Mutating a nanobody against a DUF2218 domain-containing protein

The nanobody covered a patch of the target, a DUF2218 domain-containing protein, made of several β-strands, their neighbouring loops and the C-terminal tail. The structures and effects described here came from computer prediction, and real binding may differ.

Target sequence: MGMISASNAVRTATGMIRRLKPGYRLELLSFKKDRSVTITRLGPGSLVVAEAGFEHHRWEVGEDEALRLLRDAIDREFPRSHQLRFSVRQDAGAE

Starting nanobody: QVQLQESGGGLVQPGGSLRLSCAASGFALSNQNSRWYRQAPGEEREFVAFIDAGGDDINYADSVKGRFTISRDNGKNTLYLQMNSLKPEDTAVYFCVASEGYRRASWGQGTQVTVSS

In silico complex, binder last:
Amino acid sequence: MGMISASNAVRTATGMIRRLKPGYRLELLSFKKDRSVTITRLGPGSLVVAEAGFEHHRWEVGEDEALRLLRDAIDREFPRSHQLRFSVRQDAGAE
Amino acid sequence: QVQLQESGGGLVQPGGSLRLSCAASGFALSNQNSRWYRQAPGEEREFVAFIDAGGDDINYADSVKGRFTISRDNGKNTLYLQMNSLKPEDTAVYFCVASEGYRRASWGQGTQVTVSS
Repeated sequence: MGMISASNAVRTATGMIRRLKPGYRLELLSFKKDRSVTITRLGPGSLVVAEAGFEHHRWEVGEDEALRLLRDAIDREFPRSHQLRFSVRQDAGAE
Repeated sequence: QVQLQESGGGLVQPGGSLRLSCAASGFALSNQNSRWYRQAPGEEREFVAFIDAGGDDINYADSVKGRFTISRDNGKNTLYLQMNSLKPEDTAVYFCVASEGYRRASWGQGTQVTVSS
């Protein structure tokens, strides 16, 4: 698990999402790991964006909408963060 | 009530084949994206295969690509996973999963596949 600047999170995540293989997800966590934003690629046109923290949401959408939802979720969940934890890992499925 | 029920698991020799079925009730699979996951003992669940509602977007984990085929029969409301050239590493409980849009995913209860050397 790495660290990224919160100010670069959208740019960095956007680049990583375009390279995600099917069945893989990008996870962004607050420093305390009490808030998360994740995005999983299931296929070229099928991504799952999930938010768990101040709000709880799950969207299964295309890439353009996923990037928009990701930006909004990062703004909601990490408004005062300077750094975020990040990882790219195999998706274990969400309940 | 929405339900997914897997079947077709069993014991098979390395190099063998099995076809898993996942019968859906309470909703139409043609309106949902579907996928298979598997979980070996002591391991996290892992993605296996995906098919979208339209049947146009089909994807596989690298470990099964070329050996497994996901398909759907809309008339029978059933998802399939054809597993060929099975290896001991494929031993796991296999789960079918269906989801759409902003709704929570539905999971089956799983079917055991055992590939013994």

Residues are numbered sequentially along each chain, not by an antibody scheme. At the start, the binder's CDR2 lay over target Leu42, Gly43 and Ser46, its CDR3 ran beside target Arg58, Trp59 and Glu60, and its framework met the tail around target Asp91. Each variant was made from, and compared with, the best design so far, called the parent.

Variant 1. Y102V replaced a CDR3 tyrosine that packed against target Trp59. There was reason to expect that this mutation weakened binding, and it was dropped. The variant could not be placed reliably on the target. Valine may have offered Trp59 too little surface in this particular parent.

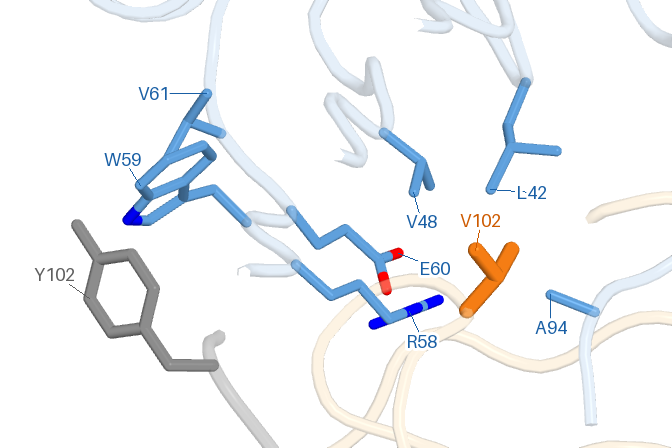
Y102V overlaid on the parent's pose near target Arg58, Trp59 and Glu60, with the old side chain gray, the new one orange and target residues blue. These views use one predicted model apiece and draw its polar contacts as dashes; a bond that most other predictions lack is treated as absent in the text.

Variant 2. Y102N and R104P changed two CDR3 residues: Tyr102, which rested on target Trp59, and Arg104, which grazed target Glu95. Assessed against the parent, the variant's predicted binding was judged worse. No dependable binding position emerged. Either the lost ring or the stiffer backbone could have been responsible, and neither mutation was kept.

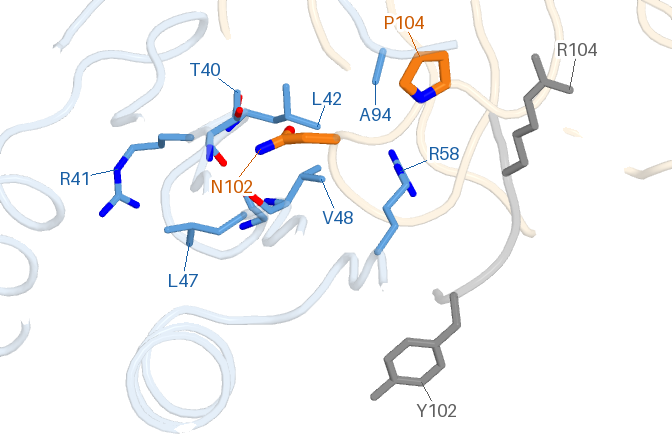
Y102N and R104P overlaid on the parent's pose near target Leu42, Ser46 and Arg58.

Variant 3. G101D added an acidic side chain to a CDR3 glycine that shared a backbone hydrogen bond with target Glu60. Set against the parent, the variant was a weaker binder in the prediction, and its placement was uncertain. Glycine permits backbone angles that other residues disfavor, so aspartate may have strained the loop, besides bringing a like charge near Glu60.

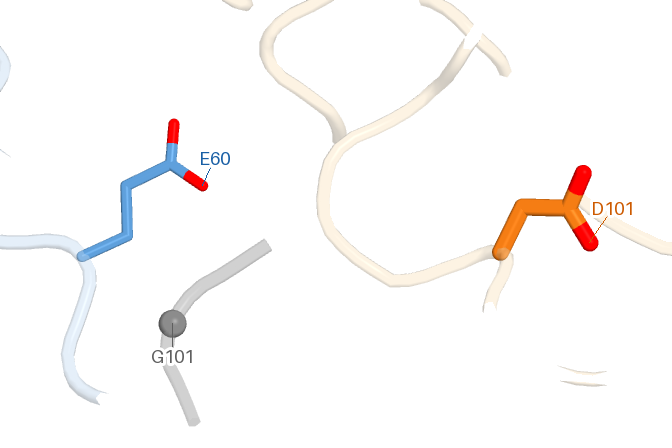
G101D overlaid on the parent's pose beside target Glu60.

Variant 4. R104M removed the charge from binder Arg104, which only brushed target Glu95. Binding was expected to weaken, so arginine stayed. The variant had no trustworthy pose. So faint a contact hardly explained the result, although longer-range attraction to the acidic tail may have mattered.

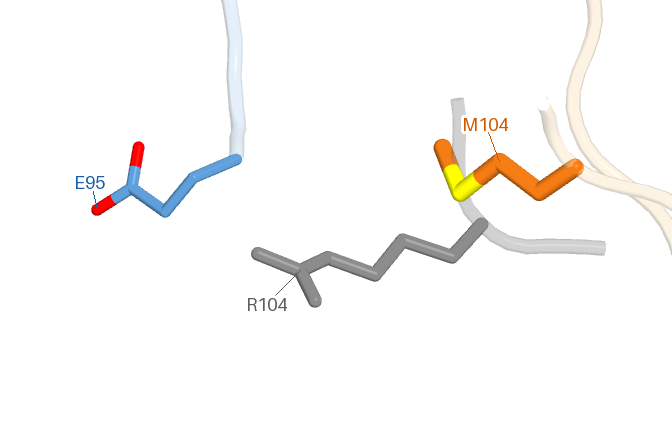
R104M overlaid on the parent's pose near target Glu95.

Variant 5. S99T added a methyl group to the CDR3 serine that hydrogen-bonded to target Glu60. Its computed binding was judged worse than the parent's, and the complex could not be modelled with confidence. Threonine retains a hydroxyl, but its branch may have kept that group from pointing toward the carboxylate.

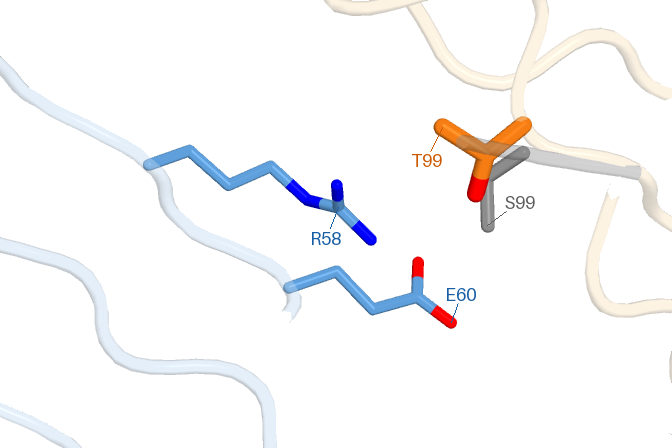
S99T overlaid on the parent's pose near target Arg58 and Glu60.

Variant 6. F50R exchanged the CDR2 phenylalanine lying against target Leu42 and Ser46 for arginine. The variant was predicted to be a weaker binder, with no clear position on the target. A charged, flexible side chain was probably a poor substitute for a flat, nonpolar ring against leucine.

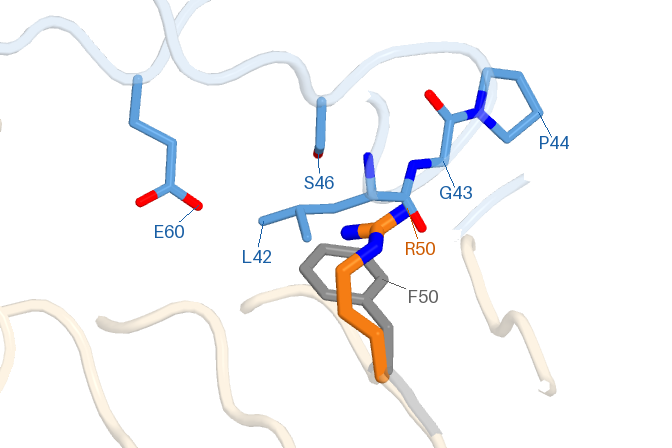
F50R overlaid on the parent's pose near target Leu42, Ser46 and Glu60.

Variant 7. D52L replaced a CDR2 aspartate that made only glancing contact with target Ser46. There was reason to expect stronger binding, and this variant became the parent. Leucine touched Ser46 just as lightly, so the contacts did not explain the gain. Removing a negative charge from the edge of the interface may have helped.

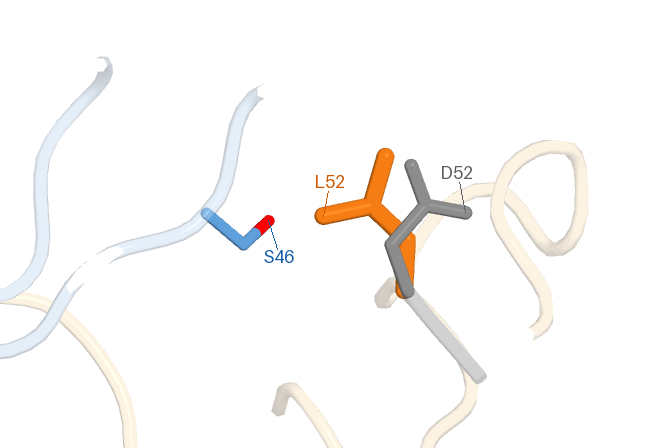
D52L beside target Ser46.

Variant 8. G101P altered binder Gly101, whose backbone now hydrogen-bonded to both target Arg58 and Glu60. Its predicted binding was judged far worse than the parent's, and no reliable pose was found. Proline restricts the backbone and has no amide hydrogen to donate. Together with G101D, this suggested that the loop depended on glycine's flexibility or small size.

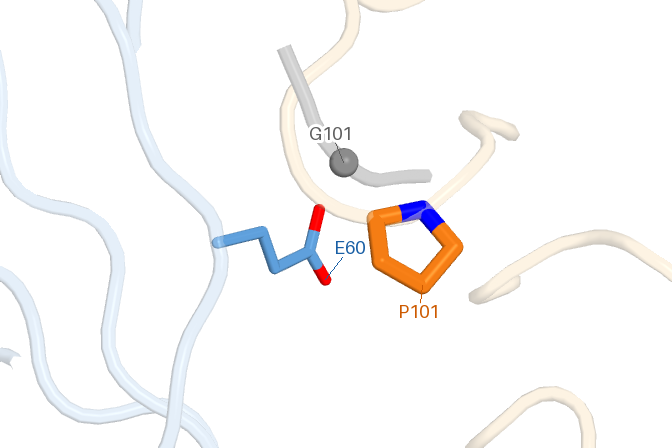
G101P overlaid on the parent's pose beside target Glu60.

Variant 9. S99G removed the side chain of binder Ser99, a hydrogen-bond partner of target Glu60. The variant was computed to be a far weaker binder, and its placement was doubtful. Glycine has no hydroxyl and probably loosened the loop. Since threonine had also fared poorly, serine's size and hydroxyl both seemed to matter.

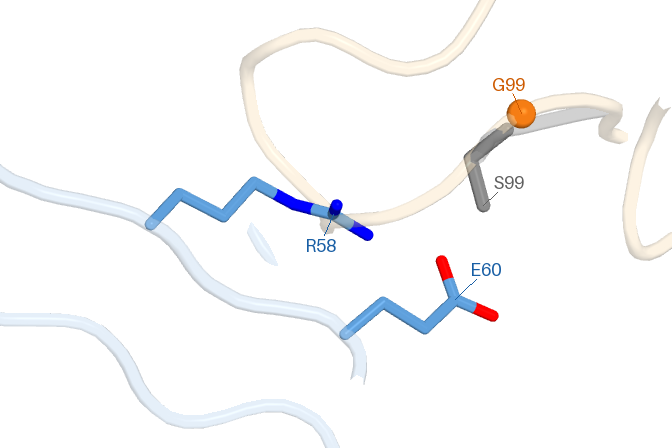
S99G overlaid on the parent's pose near target Arg58 and Glu60.

Variant 10. N33A and Y102H were made together. Asn33 in CDR1 hydrogen-bonded to and packed against target Glu60, while binder Tyr102 lay on target Trp59. The pair was expected to make binding far weaker and was discarded. The complex was left without a convincing arrangement. Losing the amide at Glu60 was a plausible cause, but its effect could not be separated from that of the histidine.

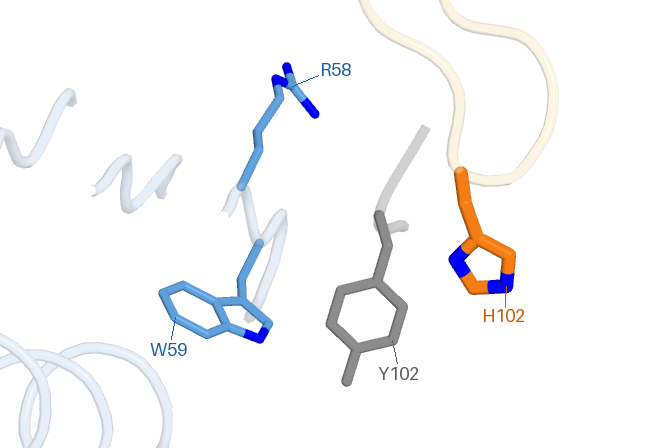
Y102H overlaid on the parent's pose near target Arg58 and Trp59.

Variant 11. L52K put a positive charge in place of binder Leu52, which skimmed target Ser46. Predicted binding was judged better, and the variant became the parent. Lysine made only light contact with target Gly45 and Ser46. The progression from aspartate through leucine to lysine suggested a preference for positive charge here, although no salt bridge appeared to confirm it.

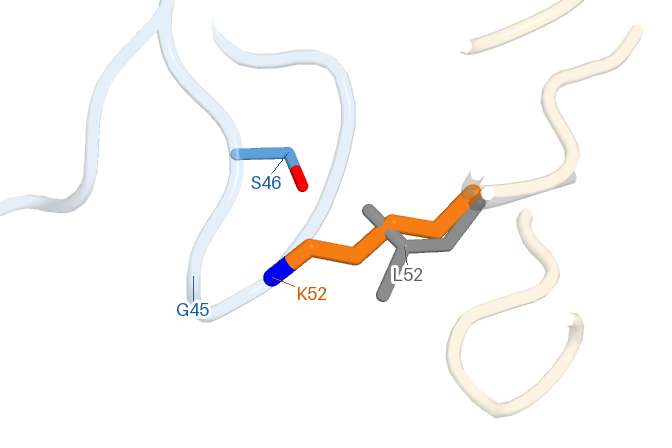
L52K near target Gly45 and Ser46.

Variant 12. F50H substituted a smaller, more polar ring for binder Phe50, which packed against target Leu42 and Ser46. Beside the parent, the variant was a far weaker binder in the prediction. Histidine kept the Leu42 contact but lost Ser46, and a new salt bridge between binder Arg35 and target Glu60 did not compensate. The site apparently preferred a larger, more hydrophobic ring.

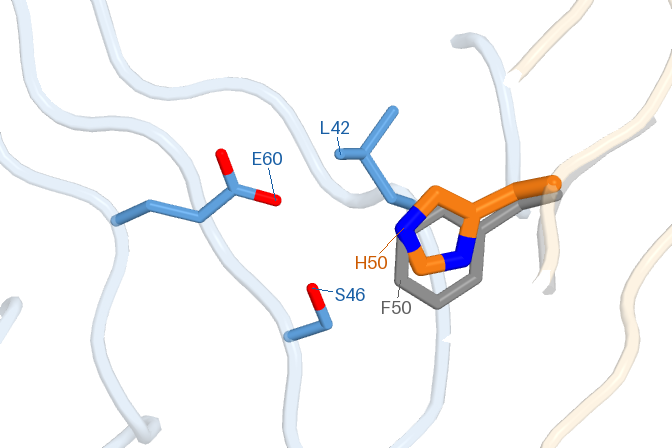
F50H near target Leu42, Ser46 and Glu60.

Variant 13. Y102V was made again, in a parent where binder Tyr102 only grazed target Arg58. The mutation was expected to make binding neither stronger nor weaker, and it was not kept. Valine lightly touched target Arg58 and Trp59, while binder Asn33 stopped packing against target Glu60. Unlike in the starting design, the tyrosine was not resting on Trp59, so there was probably little to lose.

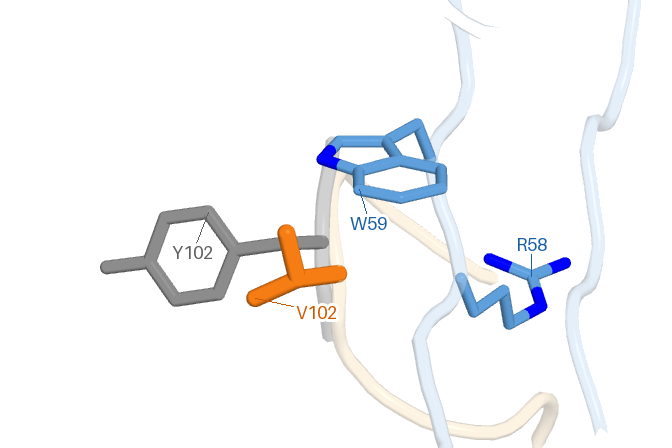
Y102V near target Arg58 and Trp59.

Variant 14. E100K reversed the charge of a CDR3 glutamate in marginal contact with target Glu60. Computed binding was judged about equivalent, and the parent stayed. Lysine remained just as peripheral. Binder Asp57 and Asn59 gained packing against target Gly43, but target Glu60 lost its packing with binder Asn33 and its backbone bond with binder Gly101. These shifts may have cancelled out.

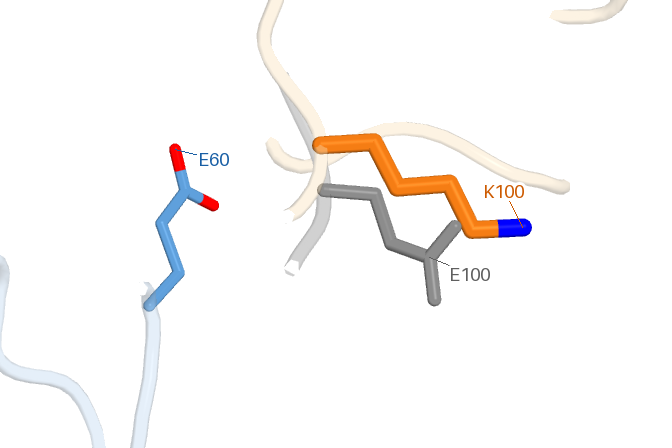
E100K near target Glu60.

Variant 15. D57W placed tryptophan at binder Asp57 in CDR2, which had loosely skirted the target from Gly43 to Ser46. The variant was predicted to be a stronger binder and became the parent. Trp57 packed against target Pro22, Gly43 and Pro44. Elsewhere, binder Asn33 traded packing on target Glu60 for a hydrogen bond to target Ser46, and binder Arg45 and Phe47 shifted their contacts toward target Gly93 and Asp91. Proline rings and exposed glycine backbone suit a broad aromatic face, which probably explained the gain.

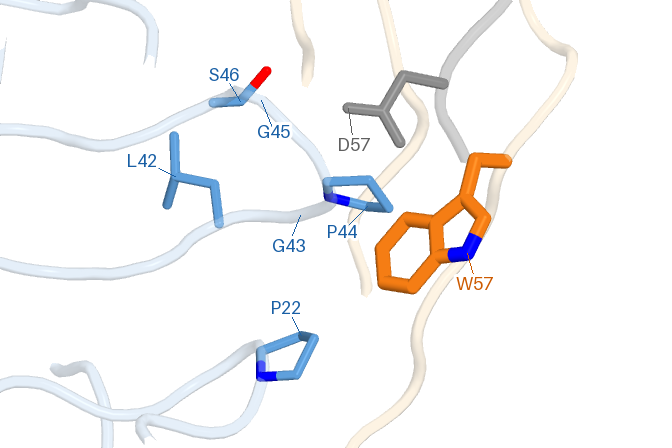
D57W among target Pro22, Gly43 and Pro44.

Variant 16. R35N and Y102L came together. Arg35 in CDR1 packed against target Leu42 and formed a salt bridge with target Glu95, despite lying near the like charge of target Arg58. Binder Tyr102 packed against target Trp59 and shared a backbone hydrogen bond with target Glu60. There was reason to expect far weaker binding, and the pair was dropped. No credible pose remained. Asparagine lacks arginine's reach and charge, but the leucine may also have contributed.

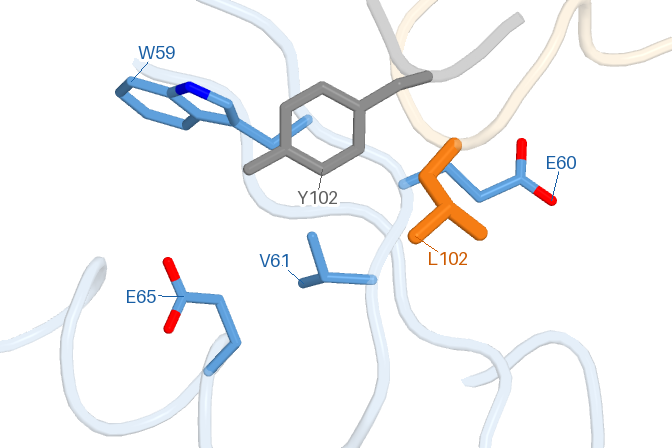
Y102L overlaid on the parent's pose near target Trp59, Glu60 and Val61.

Variant 17. W57S shrank binder Trp57, which covered target Pro22, Gly43 and Pro44. Its predicted binding was judged far worse than the parent's. Serine barely reached Pro44, and the contacts of binder Asn33, Arg45 and Phe47 largely reverted to their earlier pattern. This supported the inference that the large ring both covered the patch and influenced how the whole nanobody sat.

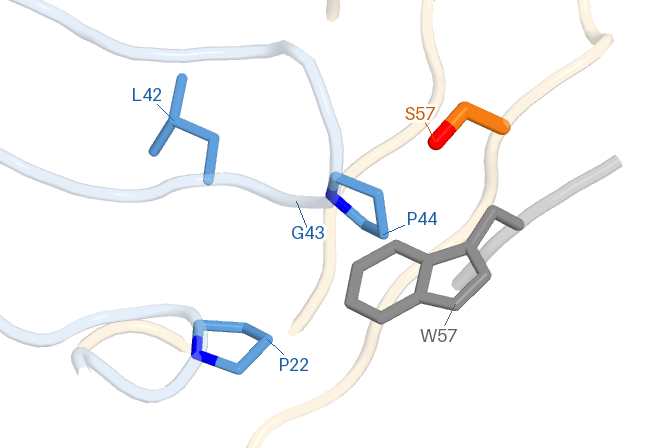
W57S near target Pro22, Gly43 and Pro44.

Variant 18. E100Q and Y102P changed CDR3. Binder Glu100 had no consistent target contact, while binder Tyr102 packed against target Trp59 and bonded to the backbone of target Glu60. The variant was computed to be a stronger binder and became the parent. Gln100 also made no lasting contact. Pro102 gave up the Trp59 packing but kept the Glu60 bond, and its backbone and that of binder Arg104 gained hydrogen bonds to target Arg58. Proline may have held the loop in a favorable shape, or removing the negative charge may have helped; neither mutation was tested alone.

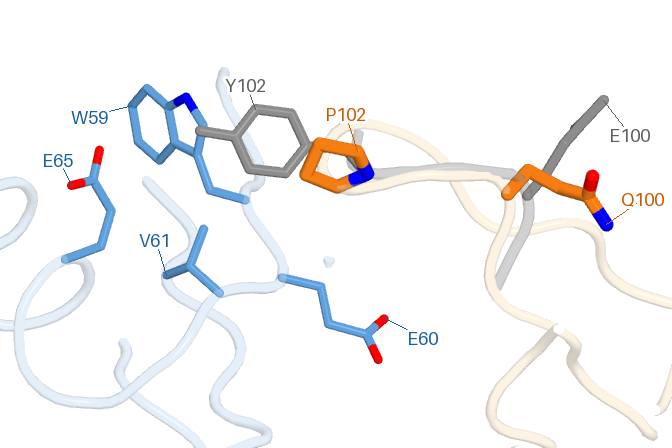
Y102P and E100Q near target Trp59, Glu60 and Val61.

Variant 19. F50I replaced binder Phe50, which packed against target Leu42, with a branched aliphatic residue. Binding was expected to become far weaker, and the variant could not be positioned with confidence. Taken with the arginine and histidine variants, this suggested that the site needed both a hydrophobic side chain and a flat ring.

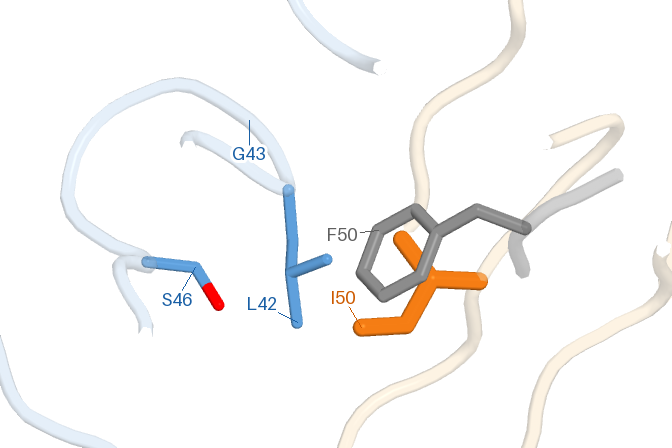
F50I overlaid on the parent's pose near target Leu42, Gly43 and Ser46.

The best design was variant 18, which differed from the start by D52K, D57W, E100Q and Y102P. It was predicted to bind far better than the starting nanobody, and its interface was modelled with confidence.

Final nanobody: QVQLQESGGGLVQPGGSLRLSCAASGFALSNQNSRWYRQAPGEEREFVAFIKAGGDWINYADSVKGRFTISRDNGKNTLYLQMNSLKPEDTAVYFCVASQGPRRASWGQGTQVTVSS

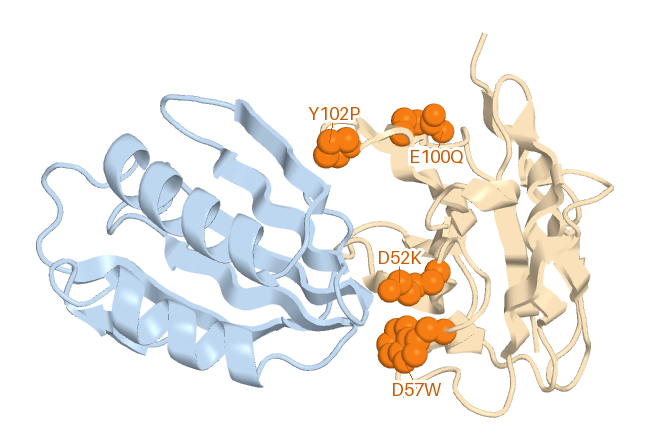
The final complex, with the target pale blue, the binder pale orange and side chains that differ from the start shown as orange spheres.

The predictions favored two aromatic anchors in CDR2: phenylalanine at binder position 50 against target Leu42, and tryptophan at 57 across target Pro22, Gly43 and Pro44. They preferred lysine at 52, which in the final design hydrogen-bonded to the backbone of target Pro44.

Along target Arg58 to Glu60, they favored hydrogen bonds and a suitable loop shape, with serine at binder position 99, glycine at 101 and arginine at 104. Proline at 102 did well alongside glutamine at 100, so an aromatic contact with target Trp59 was not essential. Binder Asn33 and Arg35 seemed worth retaining, though each was changed only in a pair. Framework residues Tyr37, Arg45, Phe47 and Trp107 held the target's tail but were never varied.

The changes that the predictions disfavored were replacing either aromatic anchor, leaving aspartate at binder position 52, enlarging or removing the Ser99 side chain, and putting aspartate or proline in place of Gly101.